# Nanobody variants against an Enterococcus ThiS family protein

Target, a ThiS family protein from Enterococcus: MMDINYLGKKQSFKISNLGEAINNLKGTDEDFKKAFFDQQEELKWNTVFVVNENVVEKNQIFSKELSEDSEVIVLLQLSGG

Starting nanobody, numbered sequentially along the chain: QVQLAETGGGLVQPGGARTLSCAASESISGILQTGWYRQAPGKPRELVAEIKRKGTTNYGDSLKGRFTISRDNAANTVNLQMNNLAPEDTALYYCNAIVITDVYLNEYWGQGTQVTVSS

Predicted complex (target, then binder):
């Protein structure tokens, strides 16, 4: 089970591919879509995925395969000081 | 806001050793990732070492086991032990932290400490 944490809530999936889970949430959760997708329905440039404490590289997000019981956190990156 | 302060830089002879220390203004035990980067003149900044909140470490490819990162939660520091230093290790060394607050991820940097390896 992949657990995806975002906007203070959690969704669990039997899906092992991160991209597939993201697309599922995009289609089923309007708050997720509004928060993390732009007007072209692409991920906002500052959307970050943390999988088991590792930040996923942007070009690998939709191809990332996760082990059972992986924990995912979806965040917005701010420009740090 | 997390503030990071590096210490331990200076001039060192080839083959020498040095420990860098990074003091954090907030508890490092809750920070997602802390680490060390370096930048030599005319080169891009590169990863030296990082340590995750749960203790997993990662090192830059060129360091060949000469450097060791560790975290001292009681002192609230992240330390870099550097051994067998060479002129190519001459650089400005930066402490870095990646912090999660609510729905945001933030990255913080120290001002850097210079390590100069002379011949």
């Amino acid at each position: 089970m992949m657990d995806i944490n975002y906007l203070g809530k959690k969704q669990s999936f039997k899906i092992s591919n991160l991209g597939e889970a993201i697309n599922n949430l995009k289609g089923t959760d309007e708050d997720f879509k509004k928060a993390f997708f732009d007007q072209q329905e692409e991920l906002k440039w500052n959307t970050v995925f943390v999988v088991n404490e590792n930040v996923v590289e942007k070009n690998q997000i939709f191809s990332k395969e996760l082990s059972e019981d992986s924990e995912v956190i979806v965040l917005l990156q701010l420009s740090g000081g | 806001q997390v503030q990071l302060a590096e210490t331990g830089g200076g001039l060192v002879q080839p083959g020498g050793a040095r420990t860098l220390s990074c003091a954090a203004s907030e508890s490092i035990s809750g920070i997602l990732q802390t680490g060390w980067y370096r930048q030599a003149p005319g080169k891009p900044r590169e990863l030296v070492a990082e340590i995750k909140r749960k203790g997993t470490t990662n090192y830059g490819d060129s360091l060949k086991g000469r450097f060791t990162i560790s975290r001292d939660n009681a002192a609230n520091t992240v330390n870099l032990q550097m051994n067998n230093l060479a002129p190519e290790d001459t650089a400005l060394y930066y402490c870095n932290a990646i912090v999660i607050t609510d729905v945001y991820l933030n990255e913080y940097w120290g001002q850097g400490t210079q390590v100069t390896v002379s011949s």

All structures and effects described here were computed, and none has been confirmed by experiment.

## T101->S and V103->E

The CDR3 mutations T101->S and V103->E together left predicted binding about where it was in the starting design, the first incumbent. Neither residue at position 101 had a steady contact with the target. E103, like the valine, rested against target L7 and made a main-chain hydrogen bond with target L76, a bond that does not require a particular side chain. Neither mutation was kept.

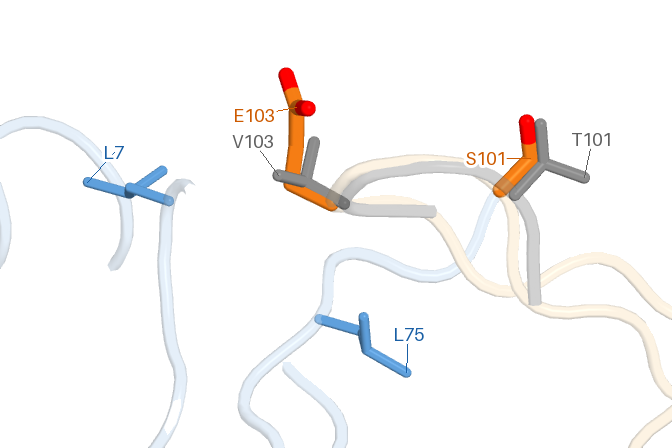
V103->E and T101->S near target L7 and L75, with old side chains in gray, new ones in orange and target residues in blue. Dashes in these pictures mark polar contacts in a single prediction; the text counts only contacts that most of the models share.

## E107->N

With E107->N in CDR3, the nanobody ranked about the same. The glutamate had only grazed target Q77 and G81, and the asparagine made no lasting contact. Removing the charge probably mattered little because it was hardly engaged. E107 stayed.

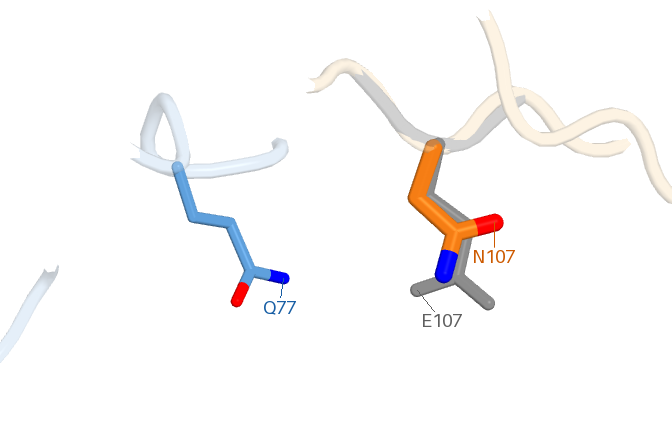
The E107->N mutation beside target Q77.

## L105->N and N106->V

The CDR3 variant with L105->N and N106->V was predicted to bind far more weakly. In the incumbent, L105 lay against target L75 and Q77 and hydrogen-bonded, backbone to backbone, with target L76 and L78, while N106 touched L78. The variant could not be placed on the target with confidence, so its contacts are unknown. Losing a hydrophobic anchor at 105 is a plausible cause, although this variant cannot separate the two mutations. Both were discarded.

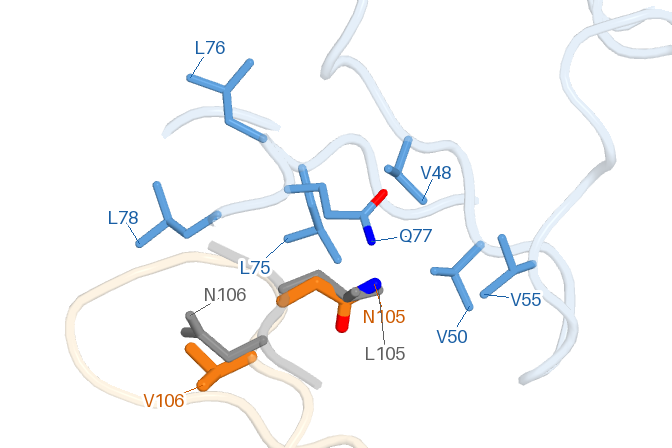
L105->N and N106->V laid onto the incumbent's pose, with target V48, V50, V55 and L75 through L78.

## K54->A

K54->A in CDR2 made no appreciable difference to predicted binding. The lysine side chain had leaned on target E53. Alanine gave up that contact but retained the hydrogen bond from its backbone to E53, suggesting that the side chain here contributed little. The incumbent kept K54.

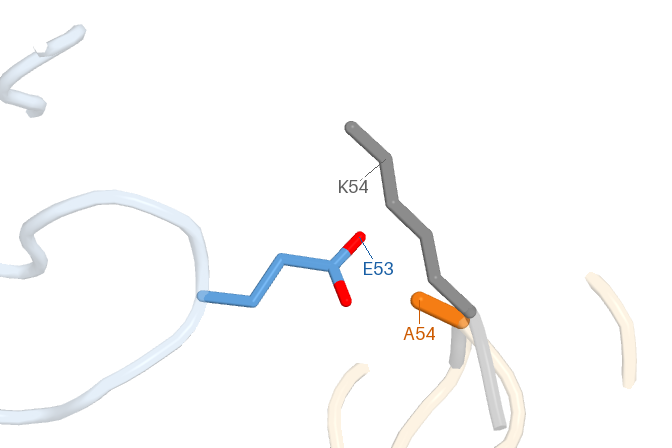
Binder mutation K54->A next to target E53.

## L32->I

The CDR1 mutation L32->I was predicted to diminish binding. Leucine had sat against target V50 and E53, whereas isoleucine hardly reached them, and binder K52 also lost its hydrogen bond to the backbone of target E53. Isoleucine is as hydrophobic as leucine but branches closer to the main chain, so a poorer fit of shape is the likely explanation. L32 was retained.

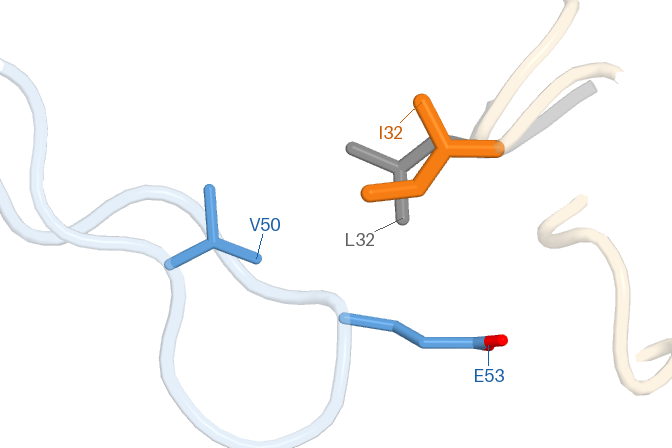
L32->I facing target V50 and E53.

## V103->I

V103->I in CDR3 was predicted to stabilize the complex. Isoleucine had the same partners as valine, with side-chain contact to target L7 and a main-chain hydrogen bond to target L76. Its extra carbon may have fitted more snugly against L7, but the contacts alone do not explain the gain. This variant became the incumbent.

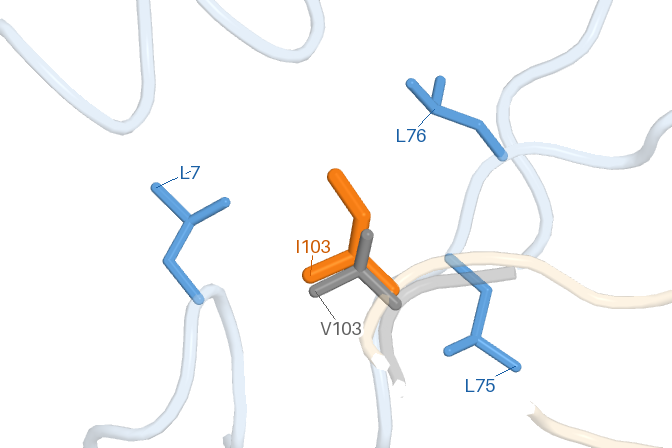
V103->I among target L7, L75 and L76.

## L105->Q

On its own, L105->Q was strongly disfavored by the calculation. No reliable binding mode emerged to replace the one in which leucine met target L75 and Q77 and paired its backbone with L76 and L78. Glutamine can make the same backbone bonds, so the likely problem was its polar amide in a site suited to a nonpolar side chain. This also suggests that L105->N could have been enough to cause the earlier double mutant's decline. The leucine stayed.

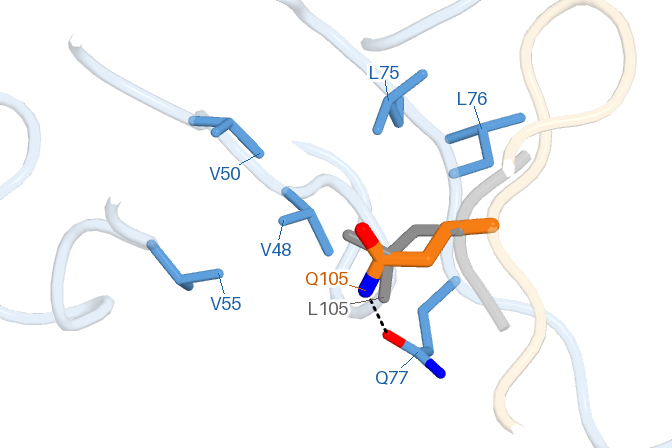
L105->Q with target V48, V50, V55, L75, L76 and Q77.

## L32->F

L32->F ranked level with the incumbent. Unlike isoleucine, phenylalanine preserved full contact with target V50 and E53, although binder R53 lost its salt bridge to target E53. The site apparently had room for a larger nonpolar side chain, but the ring brought no net benefit and was not adopted.

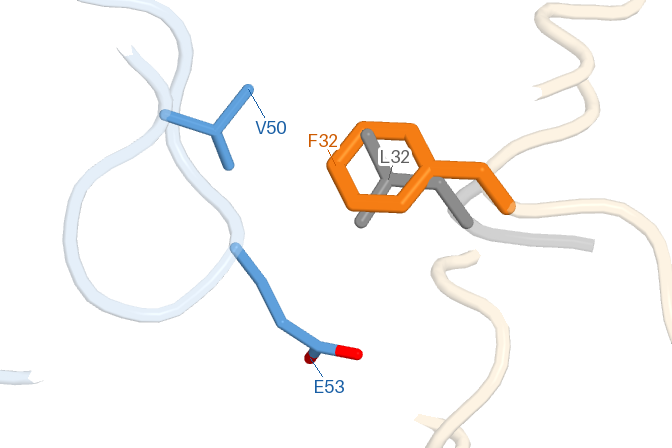
L32->F against target V50 and E53.

## Y104->R

The CDR3 mutation Y104->R was predicted to destabilize the complex severely. The tyrosine had lain against target L76 and L78, and with arginine the nanobody had no confidently modelled position. A broad ring is a good partner for leucine side chains, and a flexible, charged residue presumably could not substitute for it. Y104 remained.

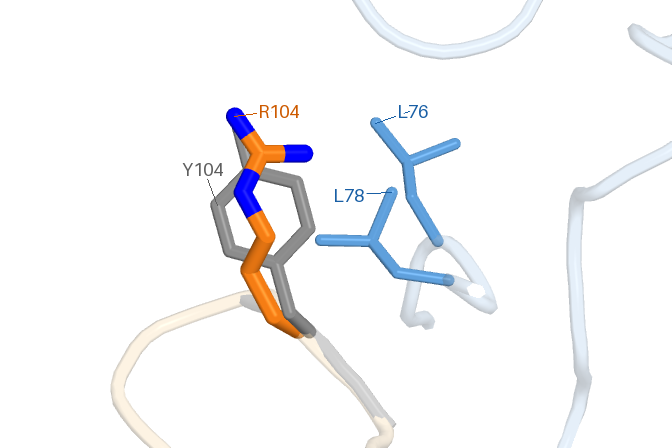
Y104->R beside target L76 and L78.

## K54->R

Predicted binding was essentially unchanged by K54->R. Arginine kept the lysine's backbone hydrogen bond and side-chain contact with target E53, and added salt bridges to target E53 and E71. Surface ion pairs often gain little over contact with water, which may be why these did not help. With alanine, lysine and arginine all ranking alike, position 54 looked permissive, and the lysine stayed.

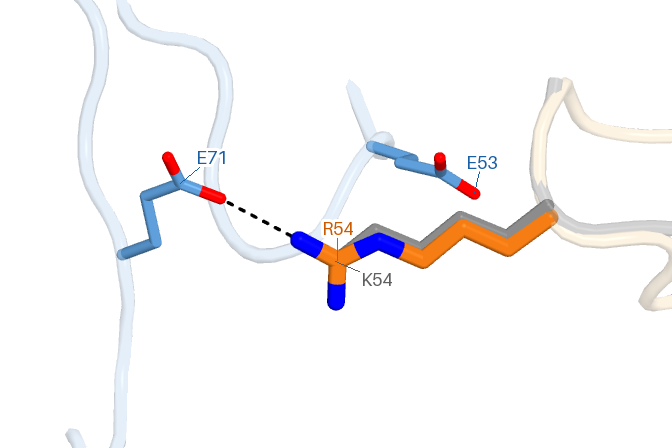
Binder mutation K54->R near target E53 and E71.

## R53->K and I103->P

Combining R53->K in CDR2 with I103->P in CDR3 gave a variant predicted to bind more tightly. Binder R53 had formed a salt bridge with target E53, which the lysine only brushed. Proline maintained the contact with target L7 and the main-chain bond with target L76, and neighboring binder D102 gained a hydrogen bond to the backbone of target G8.

Proline restricts the backbone and may have helped shape CDR3, but the gain cannot be assigned to either mutation alone. Both were carried into the new incumbent.

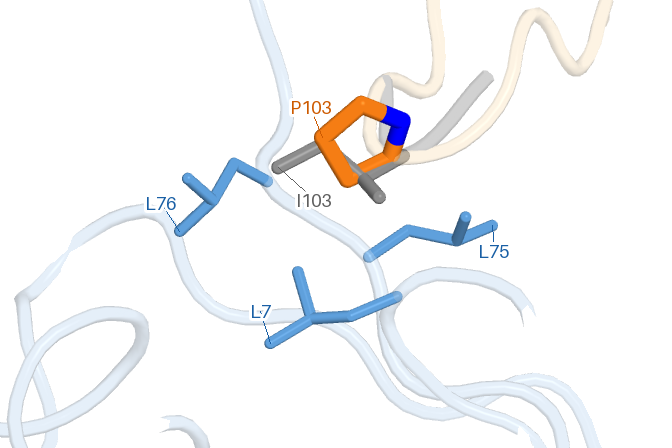
I103->P with target L7, L75 and L76.

## L32->Y and K53->R

L32->Y, together with the reversion K53->R, ranked far worse. Tyrosine touched target E53 and hydrogen-bonded to its backbone, but lacked the leucine's contact with target V50. The restored arginine found no steady partner, and binder K54 lost its backbone hydrogen bond to target E53.

Since phenylalanine had been tolerated at 32 and arginine had occupied 53 in earlier incumbents, the tyrosine hydroxyl is a reasonable suspect, though it was never tried alone. Neither mutation was kept.

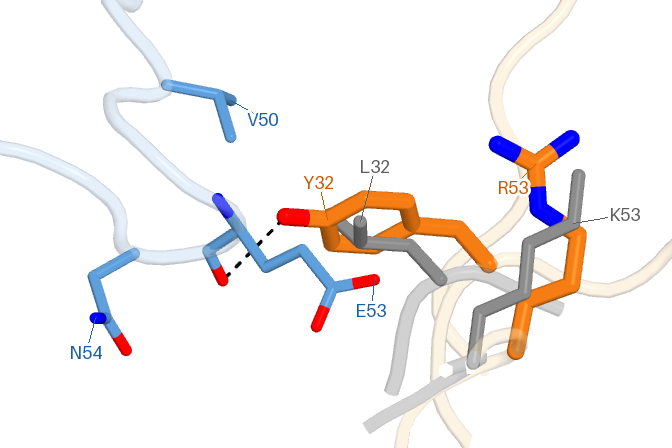
Binder mutations L32->Y and K53->R near target V50, E53 and N54.

## E107->Y

E107->Y was predicted to boost binding. In the incumbent, the glutamate made only glancing contact with target Q77 and G80. Tyrosine settled against target Q77, G80 and G81, and its main chain hydrogen-bonded to both the backbone and the side chain of target S79. Binder N106 also gained hydrogen bonds to S79.

Glycines leave the backbone exposed for a flat ring to lie on, so tyrosine probably helped secure the target's C-terminal tail in a way that glutamate and asparagine had not. The variant became the incumbent.

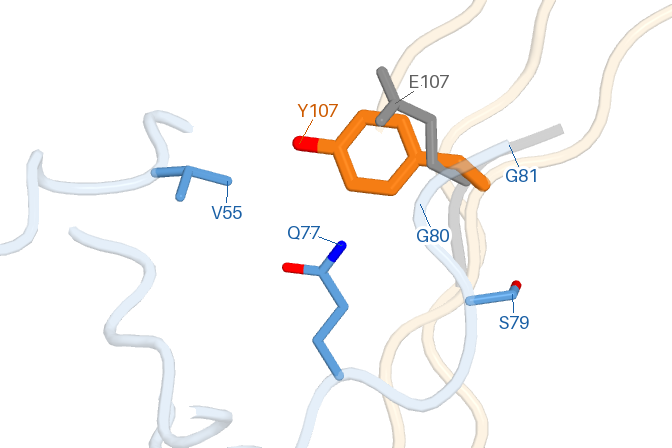
E107->Y with target V55, Q77, S79, G80 and G81.

## G30->D

The calculation was indifferent to G30->D in CDR1. Neither glycine nor aspartate made steady contact with the target, so the added charge apparently had nothing to act on. G30 was kept.

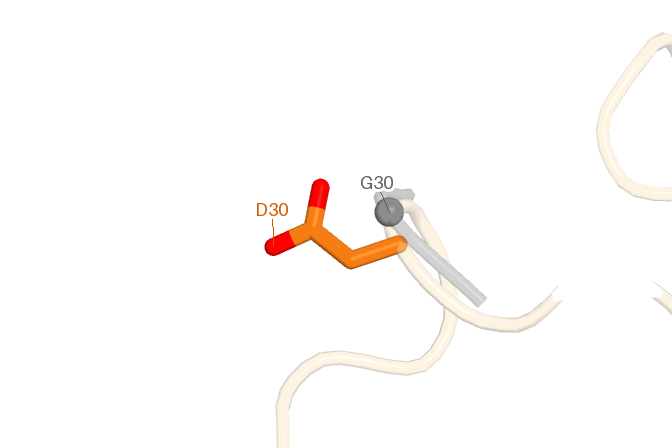
G30->D, with no target residue close enough to be drawn.

## P103->I

The reversion P103->I ranked about as well as the incumbent. Isoleucine again met target L7 and bonded through its main chain to target L76, while binder Y107 lost its backbone-to-backbone bond with target S79. Proline therefore had no clear advantage once Y107 was present, a further reason not to credit it alone for the gain from R53->K and I103->P. The incumbent retained P103.

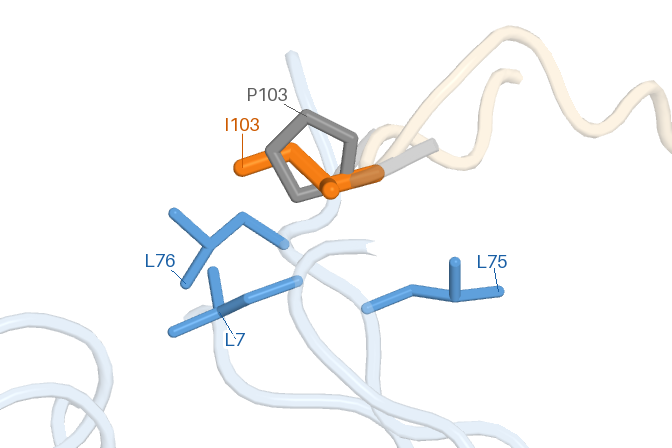
P103->I beside target L7, L75 and L76.

## Y104->F

Y104->F had no notable effect on predicted binding. Phenylalanine covered target L76 and L78 just as tyrosine had. Set beside the steep decline with arginine, this suggests that the ring's nonpolar surface was what mattered and the hydroxyl was dispensable. Y104 stayed in place.

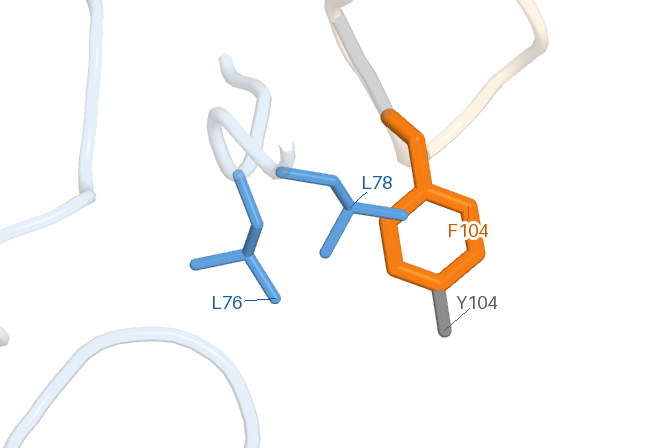
Y104->F against target L76 and L78.

## N106->S

The N106->S variant was neither favored nor disfavored by the calculation. Asparagine had rested on target S79 and hydrogen-bonded to its backbone and side chain, whereas serine merely skimmed target L78. Binder Y107 also lost its hydrogen bonds to S79, and binder L105 its contact with target Q77. The contacts do not explain why so much could be lost without a penalty, but the S79 bonds may have been less important than they looked. N106 was kept.

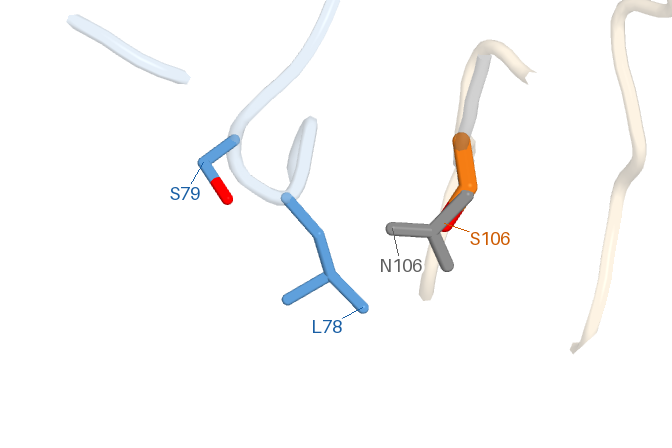
N106->S near target L78 and S79.

## The resulting design

The best design overall was the incumbent established by E107->Y. It differed from the starting nanobody by R53->K, V103->P and E107->Y, ranked far better, and had a confidently predicted interface.

Final sequence: QVQLAETGGGLVQPGGARTLSCAASESISGILQTGWYRQAPGKPRELVAEIKKKGTTNYGDSLKGRFTISRDNAANTVNLQMNNLAPEDTALYYCNAIVITDPYLNYYWGQGTQVTVSS

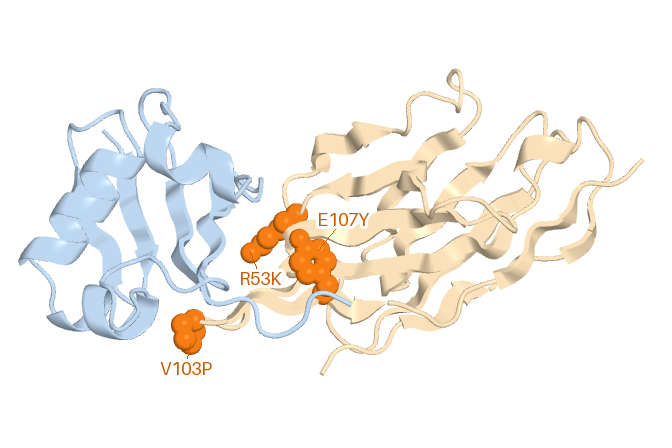
The whole final complex, with the target in pale blue, the binder in pale orange and the side chains that differ from the start as orange spheres.

## What the predictions favor for this target

The predictions favored a CDR3 running along target L75 through G81, held by main-chain hydrogen bonds and nonpolar side chains. Binder L105 was central, contacting target V48, L75 and Q77 in the final design and pairing its backbone with L76 and L78. Position 104 did well with an aromatic ring, Y or F, over target L76 and L78. Position 103, against target L7, preferred isoleucine to valine and accepted proline equally well in the final background. At 107, tyrosine lying along the target's terminal glycines was favored over glutamate. Binder I100, D102 and framework W109 contacted target L75, G8 and G81 respectively, but were never varied.

A second patch centered on target V50, E53 and N54. There the calculation favored a nonpolar residue at binder position 32, L or F, able to reach V50. Binder K52, also never varied, hydrogen-bonded to target E53 and N54, and binder K54 bonded to E53 through its backbone. Salt bridges in this patch showed no clear benefit, and binder positions 30, 54 and 106 tolerated the single mutations tried.

The changes to avoid, according to the predictions, are a polar side chain at 105, arginine at 104, isoleucine at 32 and, less certainly, tyrosine at 32. Overall, close nonpolar fit was a better guide to predicted binding than added charge pairs or side-chain hydrogen bonds.